Designing a nanobody against SepF

The target is SepF from Prevotellaceae, a bacterial cell division protein, and the sequence used may be a single domain of it. The site combines a helical surface rich in methionine and leucine, a neighboring strand, and loops that mix charged and nonpolar side chains.

Target sequence: MVQVITREWEIAKTYIYEVALRDGMIRLDWNDFEMKAWKSKPAVAVKVDEPLGISEMSVKAIDEIKKNINNTLSSVIIIISYKKDQPLMMDELGGMNECLSRLAEEDVEINWGVQEADEITNSRSMTVFAFEKL

Starting nanobody, 120 residues: EVQLAESGGGLVEPGGSLRLSCAASGRISSGTYLGWGRQAPGKQRELVATIDSDGRTNYVDSVKGRFTISRDNAKNTVYLQMNSLKPEDTAVYYCNAISRGRSRRIEASWGQGTQVTVSS

The two are predicted to dock like this:
Amino acid sequence: MVQVITREWEIAKTYIYEVALRDGMIRLDWNDFEMKAWKSKPAVAVKVDEPLGISEMSVKAIDEIKKNINNTLSSVIIIISYKKDQPLMMDELGGMNECLSRLAEEDVEINWGVQEADEITNSRSMTVFAFEKL
Amino acid sequence: EVQLAESGGGLVEPGGSLRLSCAASGRISSGTYLGWGRQAPGKQRELVATIDSDGRTNYVDSVKGRFTISRDNAKNTVYLQMNSLKPEDTAVYYCNAISRGRSRRIEASWGQGTQVTVSS
């Protein structure tokens, strides 16, 4: 399933449940990023819960984000979820690096985290929140 | 550039205990997660435990209640206390430094690893 969330109240609900209330093995880094995030609201969120690796999920999520924004992408929050009984492998995290490099070339600021989520269908899932330039 | 040196591995009987140590040196950013991963024979390396600069810990389910991660900021050292060891804990254990969730590239630094063998 690939879900594109564009309604403001649905994005806010998703943000609260997946970002504000959760903890995980690698927490989001809120220092400088949090100050920028308070200046704008996410324009779109994309959830990917398909039998894909982290690299493919990230490509799919970013592609859907770019189809659904009106202005230049400023920053993203990327959340990688895994099932309790299928813990994340260290080498899987490297699957993000091509996506991170491409976003950095576009001057997109990135915050990412890893958390446990047993409600997902597949062993891994990804949620990306996108912020537009002000 | 983080330098990591693991020690404390060995051969132990089921139910036994080991304490792994990891000396970290070099450039460690304030937001870096330190942790332990392991690689069992024929398997990929999995995350086992993490600890952040605030001392918050997380564990995979298979080790919860048996393993305890801690850090000594004065010595720049991370520990893994492993109790009630089982044969399925047999692996090479790697200390690692993982960039916090704001990074242009995920970098996992680890050393040579230390062998833990749990056998009768």
């Amino acid at each position: 399933m690939v879900q594109v969330i564009t309604r403001e109240w649905e994005i806010a609900k998703t943000y609260i449940y997946e970002v504000a209330l959760r903890d995980g093995m690698i927490r989001l880094d809120w220092n400088d990023f949090e100050m920028k995030a308070w200046k704008s609201k996410p324009a779109v969120a994309v959830k990917v819960d398909e039998p894909l690796g982290i690299s493919e999920m990230s490509v799919k999520a970013i592609d859907e984000i770019k189809k659904n924004i009106n202005n230049t992408l400023s920053s993203v929050i990327i959340i990688i979820s895994y099932k309790k009984d299928q813990p994340l492998m260290m080498d899987e995290l490297g699957g993000m690096n091509e996506c991170l490099s491409r976003l950095a070339e576009e001057d997109v600021e990135i915050n990412w985290g890893v958390q446990e989520a047993d409600e997902i269908t597949n062993s891994r899932s990804m949620t990306v929140f996108a912020f537009e330039k002000l | 550039e983080v330098q990591l040196a693991e020690s404390g591995g060995g051969l132990v009987e089921p139910g036994g205990s080991l304490r792994l140590s990891c000396a970290a040196s070099g450039r460690i950013s304030s937001g870096t997660y330190l942790g332990w991963g392991r690689q069992a024979p024929g398997k990929q390396r999995e995350l086992v435990a993490t600890i952040d600069s605030d001392g918050r810990t997380n564990y995979v389910d298979s080790v919860k209640g048996r393993f305890t991660i801690s850090r000594d900021n004065a010595k720049n050292t991370v520990y893994l206390q492993m109790n009630s060891l089982k044969p399925e804990d047999t692996a090479v254990y790697y200390c690692n430094a993982i960039s916090r969730g704001r990074s242009r590239r995920i970098e996992a630094s680890w050393g040579q690893g230390t062998q833990v063998t749990v056998s009768s």

Numbering runs sequentially along each chain, with no antibody scheme. All structures and outcomes here are computed, and none comes from an experiment.

In the starting complex, the binder's CDR1 and CDR2 face the target loop from Gly24 to Arg27. Its framework residues Arg45, Leu47 and Trp110 gather around target Met90, while CDR3 reaches toward target Leu93, Met96, Leu100 and Trp112. Every mutation is in the binder, and each design is built from and compared with the best design so far.

The first design is R56Q/R104W. Binder Arg56, in CDR2, lies against the like-charged target Arg27, and Arg104, in CDR3, rests on target Ala104. The pair is predicted to be damaging and is dropped. The variant cannot be placed reliably on the target, so there are no new contacts to read, and neither mutation can be blamed alone.

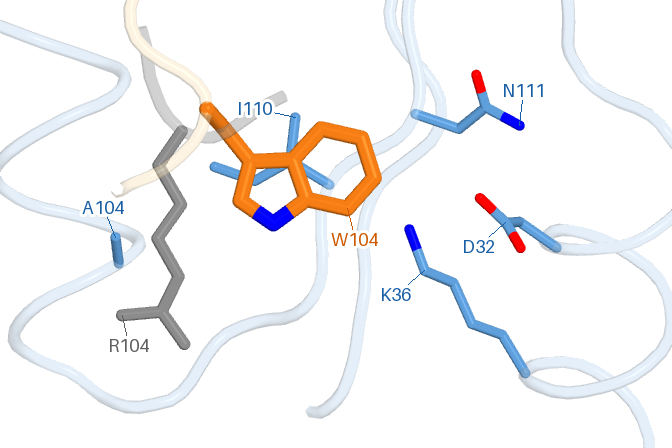
R104W near target Ala104, Ile110 and Asn111, with the old side chain in gray, the new one in orange and target residues in blue. The close-ups each come from a single predicted structure, whose polar contacts are dashed; the text follows the consensus of the predictions, so the two can differ.

Next comes R100L, replacing a CDR3 arginine that touches target Asp29. Predicted affinity falls sharply, and the starting design stays. The binding position becomes uncertain. A branched, nonpolar side chain may be a poor match for this partly acidic surroundings.

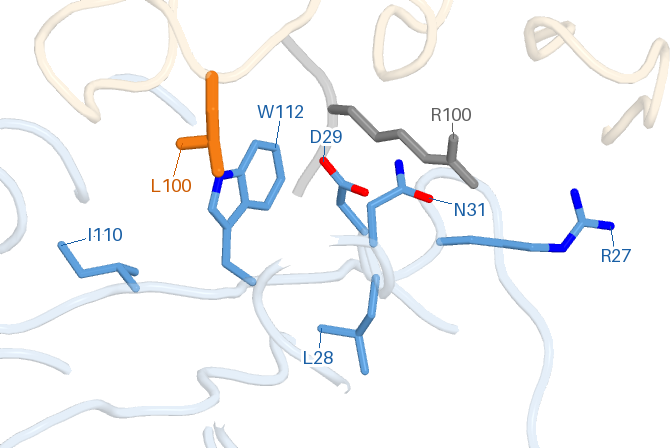
R100L laid onto the earlier design's pose, near target Arg27, Leu28, Asp29 and Trp112.

R100F/I106H changes the same arginine along with CDR3 Ile106, which sits among target Leu93, Met96, Leu100 and Trp112 and hydrogen bonds through its backbone to target Asn97. The calculation strongly disfavors the pair, and it is discarded. Again no dependable complex emerges. Polar histidine plausibly suits that oily patch badly, although the phenylalanine could account for the loss too.

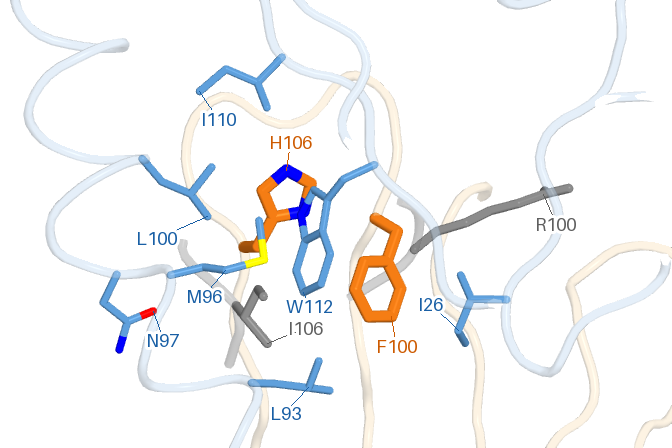
R100F/I106H with target Ile26, Leu93, Met96, Leu100 and Trp112.

S103I alters a CDR3 serine that only grazes target Leu100. It is predicted to stabilize the complex and becomes the best design so far. Binder Ile103 lies against target Ile110 and Trp112 and forms a backbone hydrogen bond with that Ile110. Nearby, binder Ile98 and Ser99 also engage target Trp112, and Arg100 gains a salt bridge to target Asp32, while a few contacts outside CDR3 weaken. Isoleucine is nonpolar and favors an extended backbone, so it probably helps seat the loop along the target strand.

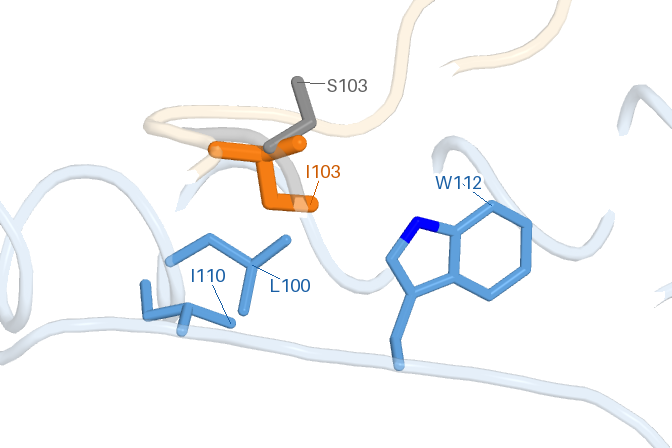
S103I with target Leu100, Ile110 and Trp112.

R100L is now tested in this background, where binder Arg100 touches target Ile26 and Leu28, pairs with Asp32 and shares a backbone hydrogen bond with Trp112. The result is far inferior by the score, and arginine stays. With no trustworthy placement, the cause is uncertain, but leucine has fared badly in both backgrounds, suggesting that its shape or nonpolar bulk fits poorly.

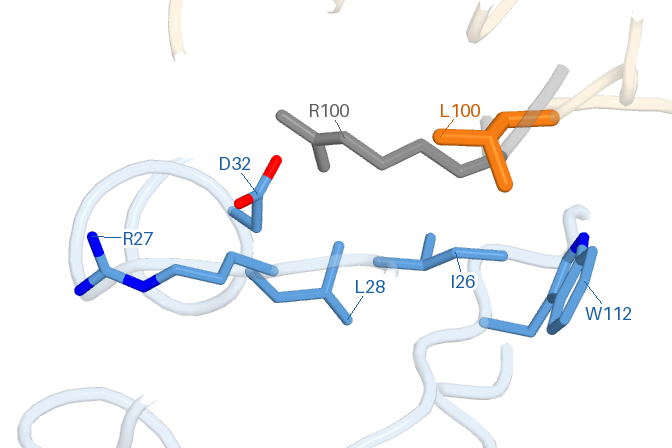
R100L with target Ile26, Leu28, Asp32 and Trp112.

R104K exchanges one positive side chain for another where CDR3 meets target Ala104. It is predicted to be tolerated, with no clear gain, and is not carried forward. Lysine makes the same contact, so arginine's particular head group appears unnecessary.

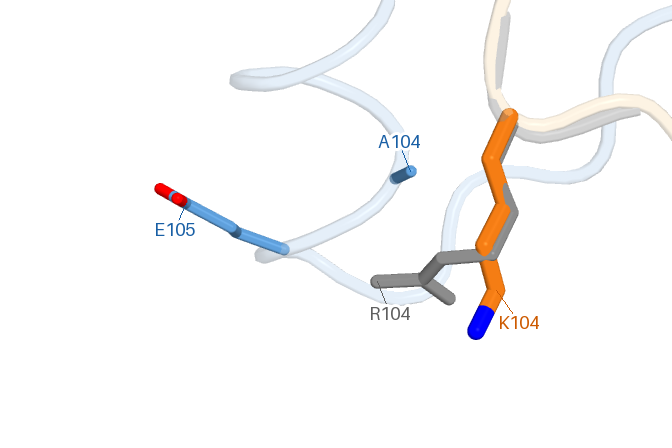
R104K beside target Ala104 and Glu105.

I98V/R100K shortens two CDR3 side chains. Binder Ile98 touches target Ile26, Met90 and Trp112, and Arg100 holds its salt bridge to target Asp32. The pair is predicted to destabilize the complex and is set aside. Of the isoleucine's partners, Val98 keeps only Trp112. Lys100 touches target Leu28 and bonds to the Arg27 backbone, but loses the links to Asp32 and Trp112, and binder Arg102 loses its backbone bond to target Ile110. A looser CDR3 is a likely explanation, though the two mutations cannot be separated.

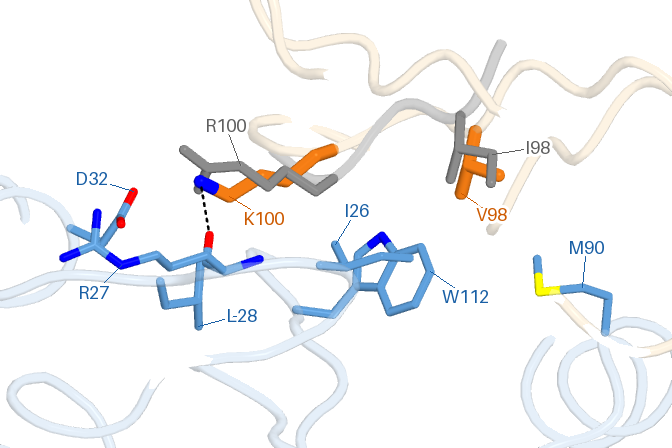
I98V/R100K with target Ile26, Arg27, Asp32, Met90 and Trp112.

I103A trims the side chain lying on target Ile110 and Trp112. Predicted affinity falls, so isoleucine remains. Alanine makes no lasting contact with the target, and binder Ile98 and Ser99 lose their hold on target Trp112. This supports the idea that a larger nonpolar group at 103 anchors the surrounding loop.

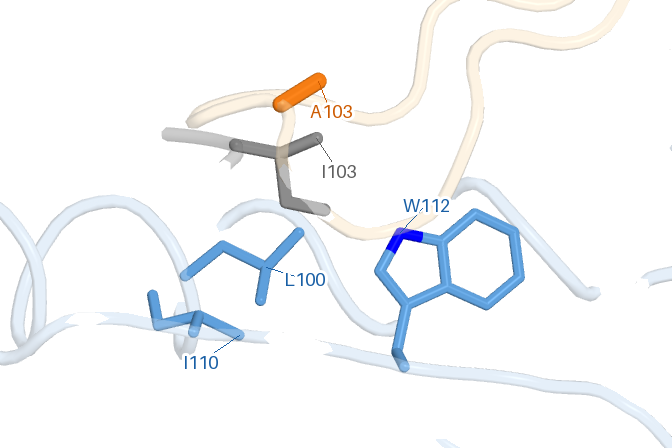
I103A with target Leu100, Ile110 and Trp112.

R100A/I103V removes the arginine that bridges to target Asp32 and shortens the isoleucine on target Ile110 and Trp112. The combination is favored by the calculation and becomes the best design so far. Binder Val103 keeps both contacts and the backbone bond, whereas Ala100 only brushes target Ile26 and Trp112, and binder Arg102 loses its backbone bond to target Ile110. The contacts do not explain the gain, and neither mutation can claim it alone. The salt bridge is evidently dispensable here, so the trouble with leucine may lie in its bulk more than in the missing charge.

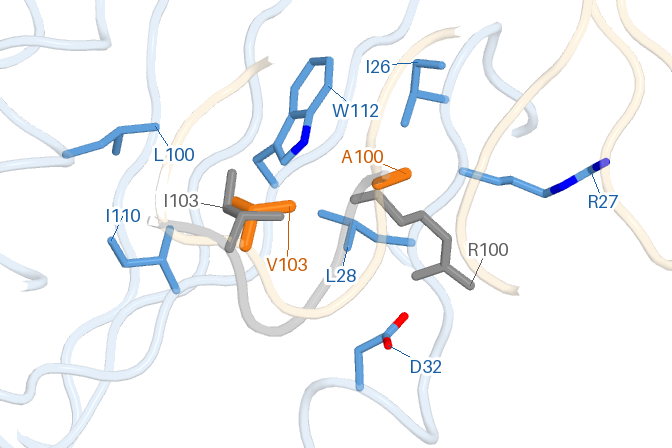
R100A/I103V with target Ile26, Asp32, Ile110 and Trp112.

I106M changes the residue nestled among target Leu93, Met96, Leu100 and Trp112. This design is inferior by the score and is not kept. Methionine reaches the same partners, though binder Arg105 slips off target Asn97 and Ala100 settles against target Trp112. The contacts say little about the cause, but a flexible chain may cost more to hold in place than a compact, branched one.

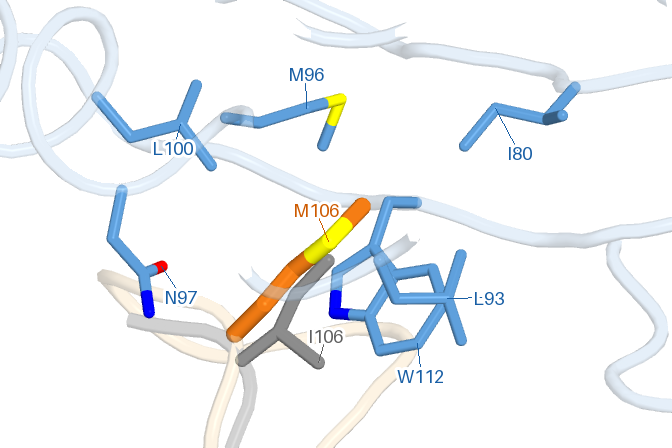
I106M with target Leu93, Met96, Asn97, Leu100 and Trp112.

In CDR2, N58R replaces an asparagine that touches target Gly24 and Met25 and hydrogen bonds to Asp23 and the Gly24 backbone. The mutation is predicted to be damaging, and asparagine stays. Arginine gains a salt bridge to target Asp23 but also comes close to target Arg27, and binder Ile106 loses touch with target Leu93. Repulsion and crowding may outweigh the new ion pair.

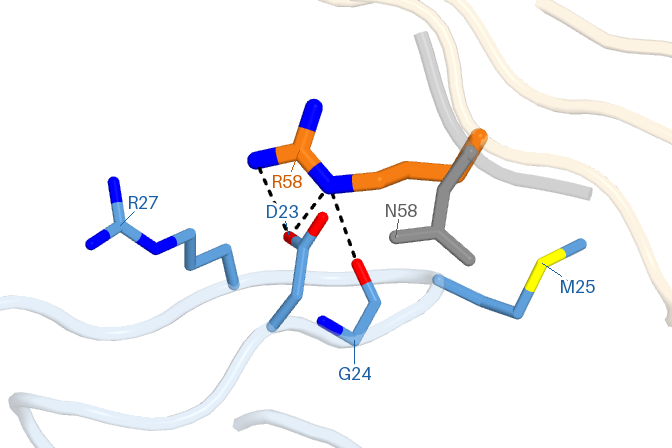
N58R with target Asp23, Gly24, Met25 and Arg27.

Y33F removes the hydroxyl from a CDR1 tyrosine that rests on target Ile26 and hydrogen bonds to the backbone of target Arg27. Predicted affinity falls steeply, and tyrosine is retained. The ring still meets Ile26, but the hydrogen bond is gone, and binder residues 58, 102 and 106 lose contacts as well. That hydroxyl probably helps fix the orientation of the whole nanobody.

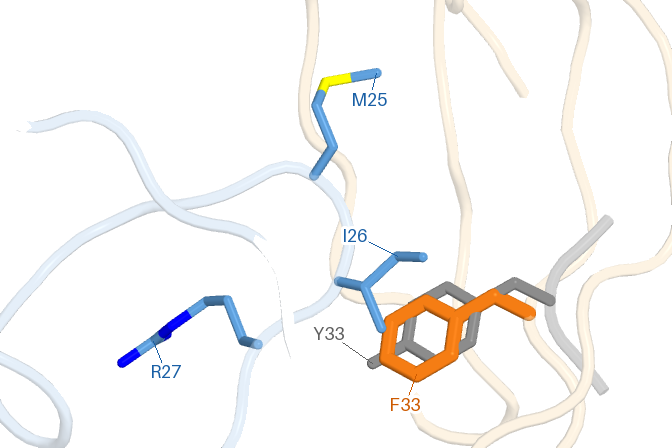
Y33F with target Met25, Ile26 and Arg27.

N58G removes the side chain that bonds to target Asp23 and Gly24. It is predicted to be advantageous and becomes the best design so far. Glycine makes only faint contact with target Gly24 and Met25, and binder Ile98 leaves target Ile26. However, binder Arg56 gains a salt bridge to target Asp29, the Thr57 backbone bonds to target Arg27, and Val60 meets target Pro87. Extra room or backbone freedom seems to let CDR2 settle better, which fits the result with the larger arginine.

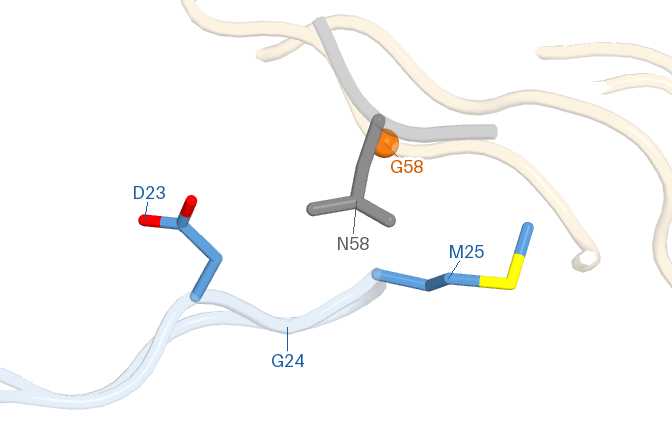
N58G with target Asp23, Gly24 and Met25.

R56N/I98F changes the CDR2 arginine that lies along target Arg27 and pairs with Asp29, together with the CDR3 isoleucine touching target Met90 and Trp112. The calculation disfavors the pair, and it is dropped. Binder Asn56 loses the salt bridge and scarcely reaches Arg27, while Phe98 keeps Met90 but loses Trp112. Either loss could be responsible.

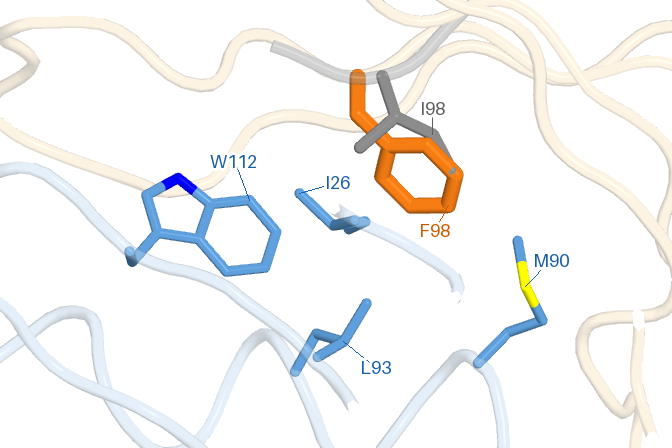
I98F with target Ile26, Met90, Leu93 and Trp112.

R105K replaces a CDR3 arginine that touches target Asn97 and hydrogen bonds to target Ser101. Predicted affinity is essentially unchanged, and arginine stays. Lysine keeps the Asn97 contact without the hydrogen bond, suggesting that this bond contributes little.

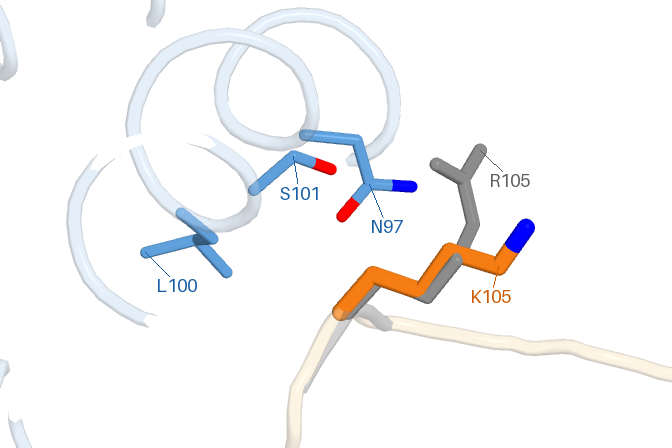
R105K with target Asn97, Leu100 and Ser101.

The best design overall carries N58G, R100A and S103V relative to the start. It is far superior to the starting nanobody by the score, and its interface is modelled with confidence.

Final sequence: EVQLAESGGGLVEPGGSLRLSCAASGRISSGTYLGWGRQAPGKQRELVATIDSDGRTGYVDSVKGRFTISRDNAKNTVYLQMNSLKPEDTAVYYCNAISAGRVRRIEASWGQGTQVTVSS

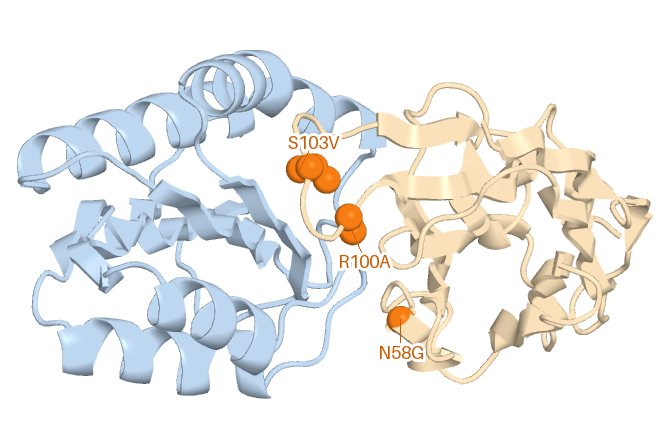
The whole final complex, with the target in pale blue, the binder in pale orange and the side chains that differ from the start as orange spheres.

The predictions favor a binder that grips both the target's nonpolar surface and its exposed backbone. Binder position 103 needs a branched nonpolar residue, valine or isoleucine, to cover target Ile110 and Trp112. Position 106 prefers isoleucine among target Leu93, Met96 and Leu100, and position 33 needs tyrosine's hydroxyl for the target Arg27 backbone. Binder Ile98 and Arg56 seem worth keeping, though they were changed only in pairs. The framework contacts around target Met90 persist but were not tested.

Small residues are favored at two binder positions: glycine at 58 and, alongside Val103, alanine at 100. Positions 104 and 105 accept either arginine or lysine. The calculations argue against leucine at 100, arginine at 58, serine or alanine at 103, methionine at 106 and phenylalanine at 33.